Interviewer: The target is a conserved protein from Parvibaculaceae.

Target sequence: MILPADLPYLRWVLLKLLASQGGGYWAADGSLARGLDAIGFGASMAQVRAGLFWLADVSAAEIKTAGENVSARLTQAGLDVVEGRQLVPGIKKPLHLDLEE

Starting minibinder: SPKKSSKEIIEEAEKLAKKIADIAAKKYKKSGSNREYFSEKQRQLIFDAIDKFKKKNGEKYYGNGGFFFFYVLIYAFAFLRKRLQ

Predicted complex (target, then binder):
């Protein structure tokens, strides 16, 4: 479970996962949750879904629902955030993923 | 724990990611869909391979493993994309 103070980092990691898998495809919330777990950034399904809806509100991701499934796709705005061309309050790159020595 | 530089951690992650991507490419060919994205099977194979590695060797990386496995995942997708072109 992600602490409330760490939610901006969850949002960034979600965008990075979307970008790494190809920006033009849809990823299911369950697939994103699996990716977070694989890298040790465990979040509940509720947190993943809330993060995706939050990102959609700021146009960093697109959301579609099909029945019980929530899927997300990276937008150009989301790619700009991941690649550092845009700052969005509420999205923050984790420092331990920044390898400046 | 042994002290490793960020560069050494990235190099180890890259090596593991290449192995994972090679396995994924051999096991699952593209279905003829868009070459810009991965099938769910390809994603699950990568996730499963990382989980398998963590179960087998993960204690070595656990204390500072967050960015190790982050780079493994990101590099694995990048290498797999190249292998499927």

Designer: Structures and outcomes here are both computational: a modelled interface, not an assay, decides each verdict.

Interviewer: The first trial changes the binder's Arg43 to Asp and Phe77 to Glu. What happens?

Designer: The pair underperforms the starting design, our initial reference, in silico. Arg43, in helix 2, hydrogen-bonds to the target's Gln21 and rests against Tyr25, while Phe77, in helix 3, covers the target's Ser20 and Gln21. The variant has no reliable pose. Two acids probably cannot replace that packing, though their effects can't be separated.

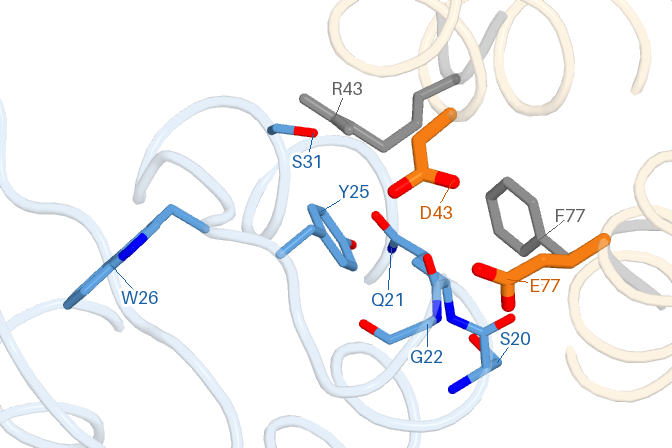
Arg43 to Asp and Phe77 to Glu, overlaid on the reference pose, with old side chains gray, new ones orange and target residues, including Ser20, Gln21 and Tyr25, blue. The close-ups each come from a single predicted structure, whose polar contacts are dashed; only those that persist from model to model count as bonds in the text.

Interviewer: What about Phe69 to Met with Arg81 to Tyr, both in helix 3?

Designer: Predicted binding is reduced. In the reference, Phe69 lies against the target's Ile39, and Arg81 hydrogen-bonds to the backbone of its Ser20. The new pose is uncertain, but trading away either the rigid ring or the long, flexible donor could be responsible.

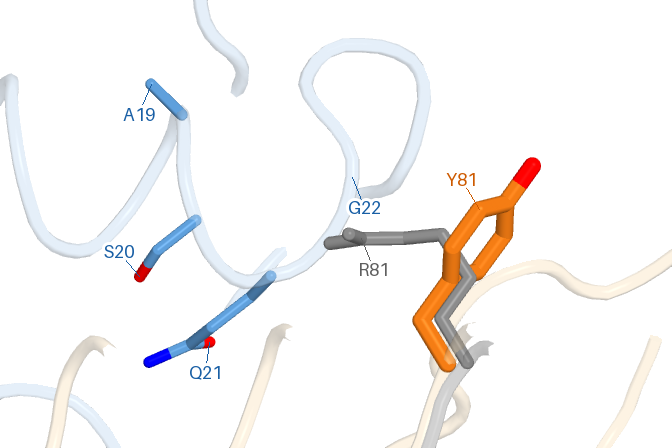
Arg81 to Tyr, with target residues Ala19 to Gly22.

Interviewer: And Phe69 to Met with Asp48 to Pro?

Designer: That scores far below the reference, with no dependable pose. Asp48 forms a salt bridge with the target's Arg34. Proline removes the charge and may distort helix 2, although Met69 could contribute too.

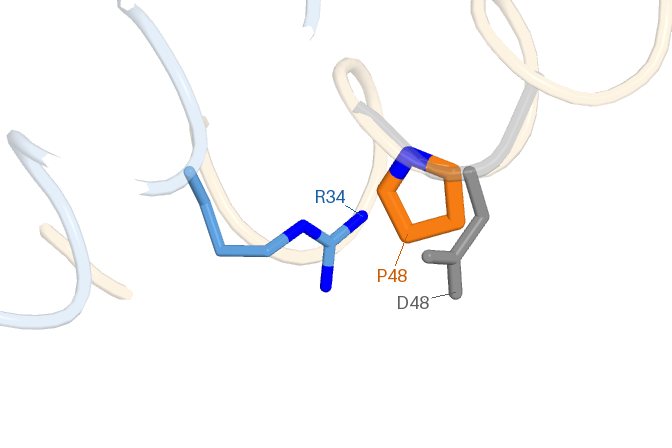
Asp48 to Pro, overlaid on the reference pose near the target's Arg34.

Interviewer: How does Ser6 to Arg fare, in helix 1?

Designer: It is predicted to destabilize the complex greatly. Ser6 only grazes the target's Leu99, and the variant cannot be placed with confidence. Such a faint contact doesn't explain so large a drop.

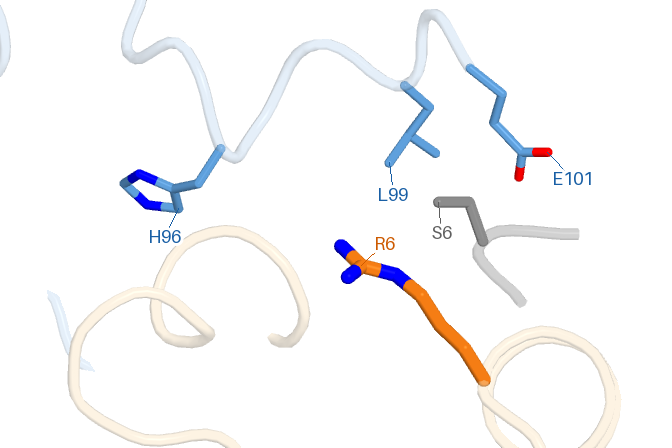
Ser6 to Arg, overlaid on the reference pose near the target's His96, Leu99 and Glu101.

Interviewer: What does Ile74 to Val do, in helix 3?

Designer: It underperforms in silico. Ile74 leans on the target's Lys16. Valine is one carbon smaller and may fill that space less well, but the pose is too uncertain to tell.

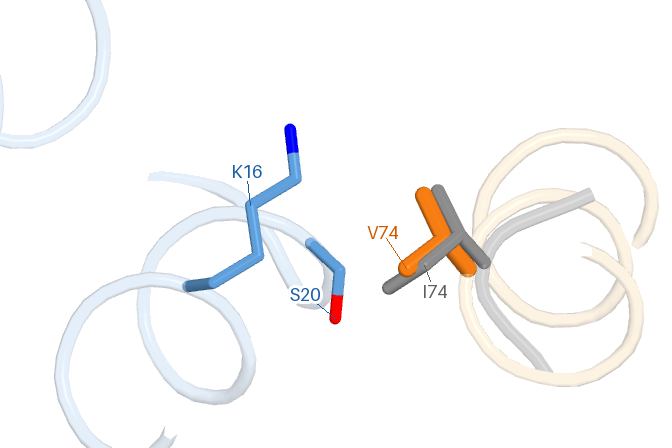
Ile74 to Val, beside the target's Lys16 and Ser20.

Interviewer: Next come Lys7 to Tyr and Gln44 to Lys.

Designer: Predicted binding falls sharply. Lys7, in helix 1, has no consistent target contact, whereas Gln44, in helix 2, hydrogen-bonds to the target's Arg34. Lysine cannot accept that bond and brings a like charge. That is a plausible cause, but there is no trustworthy pose, and Tyr7 isn't ruled out.

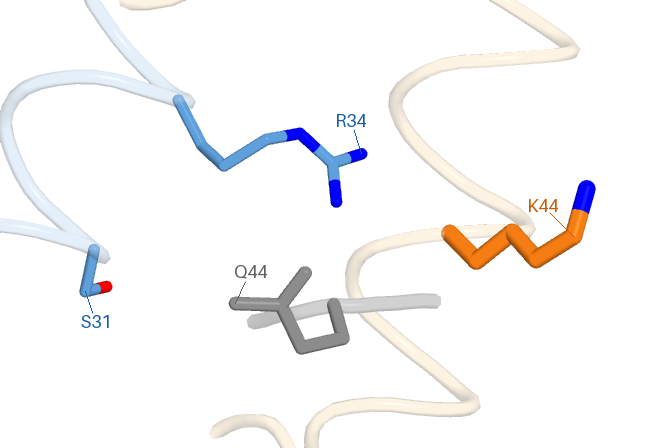
Gln44 to Lys, overlaid on the reference pose near the target's Ser31 and Arg34.

Interviewer: And Phe38 to Asn with Ile50 to Arg?

Designer: Together they score well below the reference. Phe38, in a binder loop, sits against the target's Gln21, and Ile50, in helix 2, against its Ala38. Both nonpolar side chains become polar, which likely spoils that packing, though the model settles on no clear arrangement.

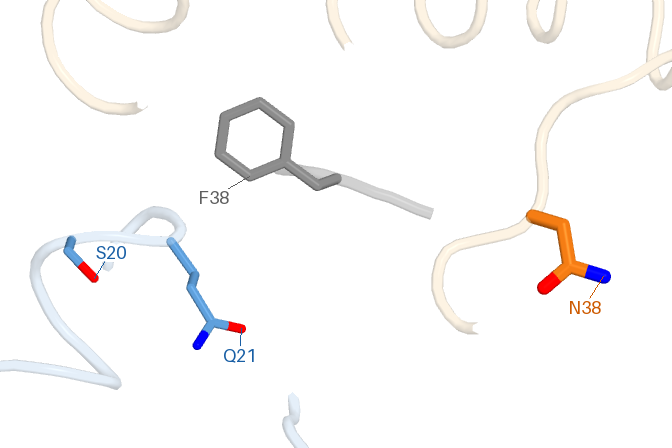
Phe38 to Asn, overlaid on the reference pose near the target's Ser20 and Gln21.

Interviewer: What comes of Lys54 to Arg, in helix 2?

Designer: It outperforms the reference in silico and takes its place. Lys54 hydrogen-bonds to the backbone of the target's Asp37 and Ala38. Arginine keeps those bonds and adds packing against Ala38, Ile39 and Gly40. Its broad, flat tip probably suits the exposed carbonyls where this target helix ends. Elsewhere, the binder's Asp51 now touches the target's Ala38, and the binder's Tyr71 bonds to the backbone of the target's His96.

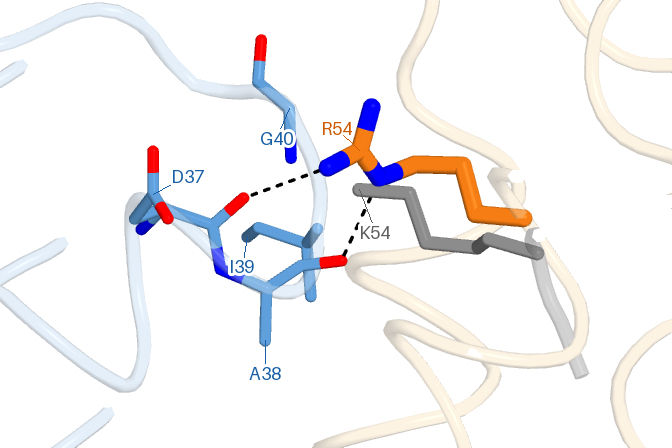
Lys54 to Arg, with the target's Asp37, Ala38, Ile39 and Gly40.

Interviewer: With Arg54 in place, what about Lys7 to Pro and Phe47 to Leu?

Designer: The pair is predicted to destabilize the complex substantially. Phe47, in helix 2, lies over the target's Arg34 and Gly35, where glycine leaves room for a flat ring. Leucine may cover that surface poorly. Lys7 has no lasting target contact, but proline could disturb helix 1. No reliable pose emerges, and either mutation may be the cause.

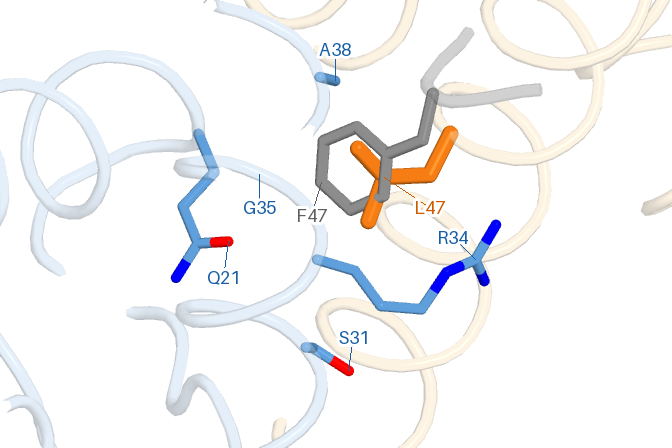
Phe47 to Leu, near the target's Ser31, Arg34, Gly35 and Ala38.

Interviewer: How does Ile74 to Asp compare?

Designer: Predicted binding is essentially unchanged, so the reference keeps Ile74. Its packing on the target's Lys16 and Ser20 gives way to a salt bridge with Lys16 and a hydrogen bond to Ser20. The binder's Tyr71 rearranges at the target's His96, while the binder's Phe67 and Phe70 lose contact with the target's His96 and Leu97, respectively. The gains and losses seem to cancel.

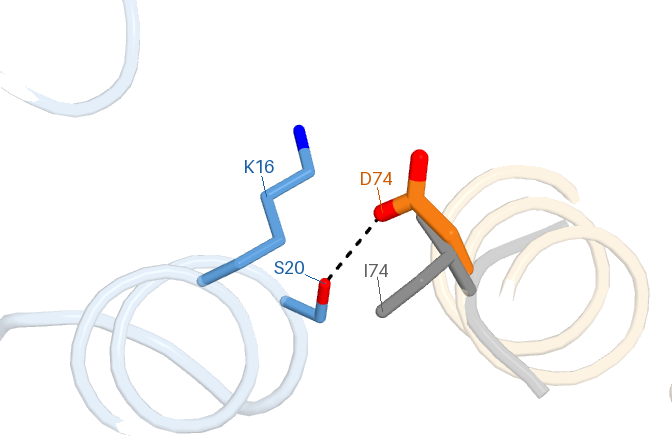
Ile74 to Asp, with the target's Lys16 and Ser20.

Interviewer: And its neighbor, Leu73 to Asn?

Designer: That underperforms badly in silico. Leu73 touches the target's Leu17 and Ile39, but asparagine retains only Ile39. The binder's Tyr71 also loses its backbone bond to the target's His96 and its packing on Leu99, which the binder's Ser6 now touches. A polar amide is probably costly to bury among these hydrophobic residues.

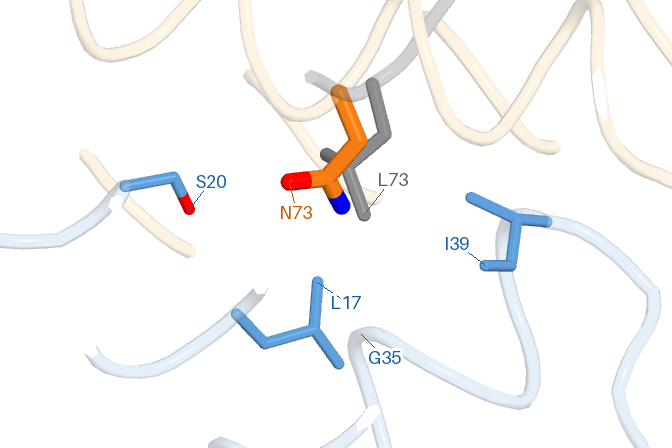
Leu73 to Asn, near the target's Leu17, Ser20 and Ile39.

Interviewer: What happens with Ile10 to Val and Phe67 to Tyr?

Designer: Predicted binding is greatly improved, and both mutations join Arg54 in the new reference. In helix 1, Val10 gives up the contact Ile10 had with the target's Leu99. In helix 3, Phe67 touched the target's His96 and Leu97, whereas Tyr67 meets Phe41, Pro94 and Leu97, surfaces that suit an aromatic ring.

A binder loop shifts too. Its Arg35 gains packing and a backbone-to-backbone hydrogen bond with the target's Gly24, and its Tyr37 moves from the target's Tyr25 to Ser20. The binder's Arg54 and Ile74 lose touch with the target's Ala38 and Ser20, respectively. The interface may fit better overall, but neither mutation can be credited alone.

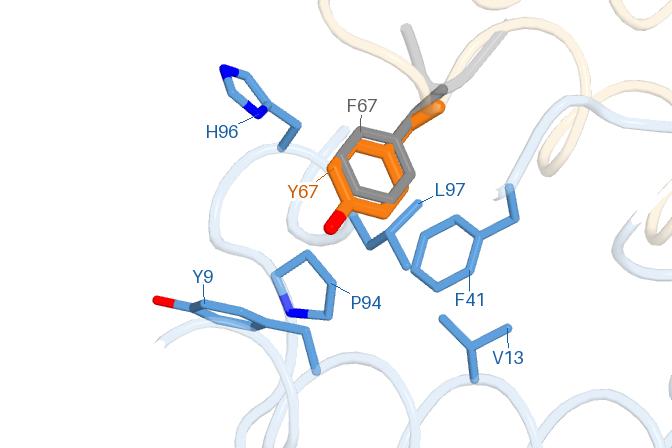
Phe67 to Tyr, with the target's Phe41, Pro94, His96 and Leu97.

Interviewer: What about Phe70 to Leu, also in helix 3?

Designer: It scores far below the new reference. Phe70 reaches the target's Trp12, Val13, Lys16, Ile39 and Leu97, while leucine keeps only Val13 and Ile39. The binder's Arg35 and Glu36 also come away from the target's Gly24 and Tyr25. This pocket appears to need the ring's size and shape as well as its hydrophobicity.

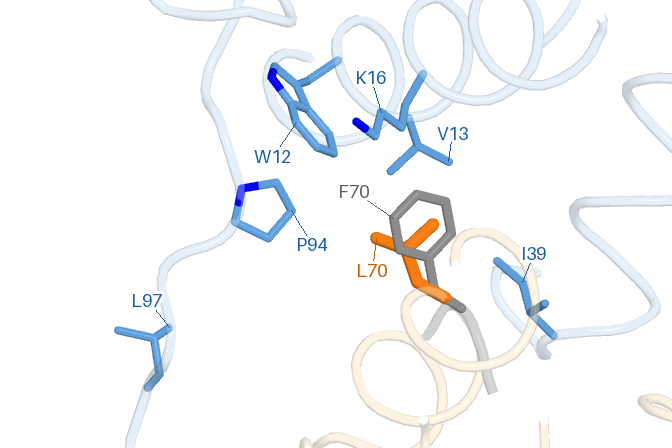
Phe70 to Leu, among the target's Trp12, Val13, Lys16, Ile39 and Leu97.

Interviewer: And Phe69 to Trp?

Designer: Predicted binding is much reduced. Either ring rests on the target's Ile39, so the local contact doesn't explain it. The binder's Arg43 and Arg81 gain contacts with the target's Gln21 and Ser20, but the loop again lets go of the target's Gly24 and Tyr25. Perhaps the bulkier ring changes how the binder sits.

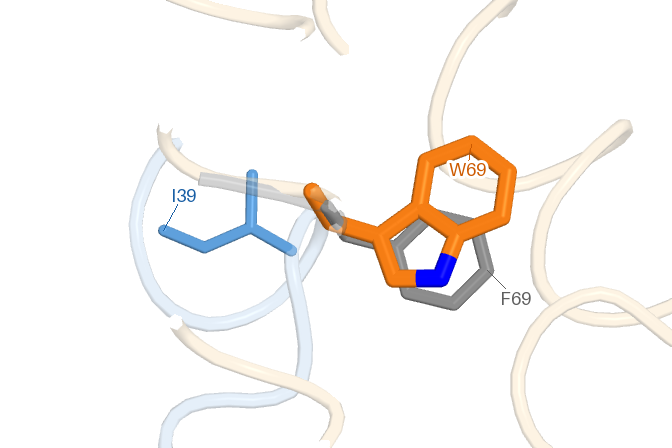
Phe69 to Trp, beside the target's Ile39.

Interviewer: How does Ile74 to Asp fare on the current reference?

Designer: This time it is predicted to destabilize the complex strongly. Aspartate again replaces packing on the target's Lys16 with a salt bridge and a hydrogen bond to Ser20, and the binder's Phe77 picks up Ser20 too. However, the binder's Arg35 and Tyr37 lose their contacts with the target's Gly24 and Ser20. Those arrived with Val10 and Tyr67, so the same mutation may simply have more to disrupt now.

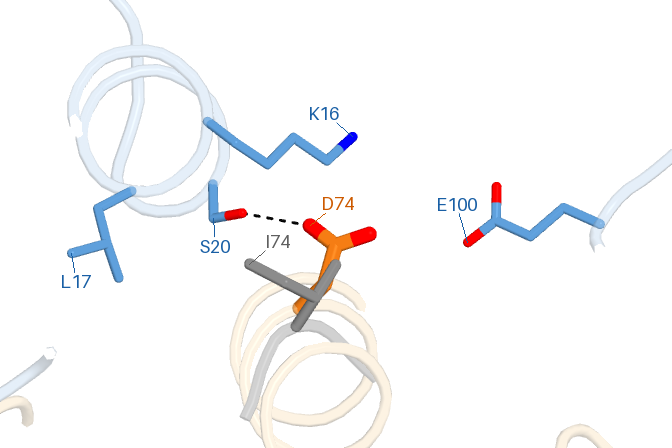
Ile74 to Asp, near the target's Lys16, Leu17, Ser20 and Glu100.

Interviewer: What does Asp48 to Glu do?

Designer: It underperforms by a wide margin in silico. Asp48 pairs with the target's Arg34, whereas glutamate makes no stable target contact. The charge is the same, so the extra carbon probably puts the carboxylate out of position.

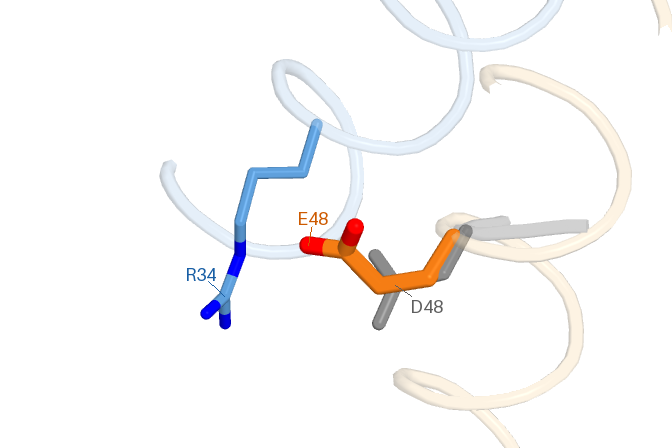
Asp48 to Glu, with the target's Arg34.

Interviewer: Which design comes out best overall?

Designer: The one carrying Ile10 to Val, Lys54 to Arg and Phe67 to Tyr. It scores far above the start, and its interface is predicted with confidence.

Final sequence: SPKKSSKEIVEEAEKLAKKIADIAAKKYKKSGSNREYFSEKQRQLIFDAIDKFRKKNGEKYYGNGGYFFFYVLIYAFAFLRKRLQ

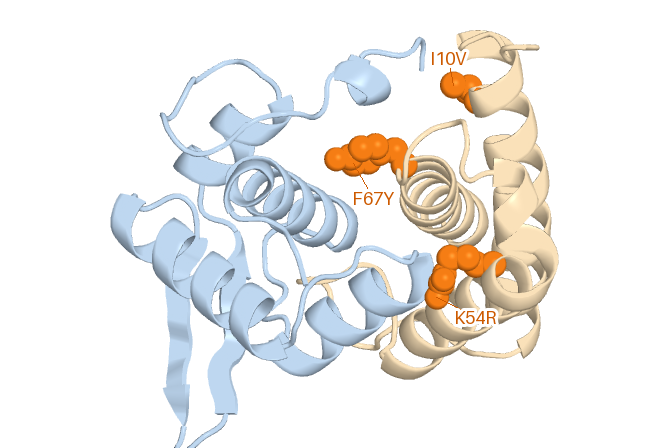
The final complex, with the target pale blue, the binder pale orange and side chains that differ from the start as orange spheres.

Interviewer: So what does this target want from a binder?

Designer: The predictions favor a hydrophobic face on helix 3. The binder's Phe70 fills the pocket around the target's Trp12, Val13 and Leu97, with Phe69 and Leu73 against the target's Ile39 and Ile74 along its Lys16. Tyrosine at 67, seen only together with Val10, extends that face to the target's Phe41 and Pro94.

On helix 2, they favor a short acid at 48 facing the target's Arg34, and arginine at 54 for the backbone of the target's Asp37 and Ala38. Phe47, Ile50, Arg43 and helix 3's Phe77 look worth keeping, though each changes only in a paired trial. The binder's loop from Arg35 to Phe38 should stay against the target's stretch from Ser20 to Tyr25.

The predictions disfavor a smaller side chain at 70, a larger ring at 69, a polar amide at 73, arginine at 6 and probably proline within helices. Even conservative swaps, such as valine at 74 or glutamate at 48, reduce predicted binding, and a new salt bridge at 74 at best breaks even with the packing it replaces.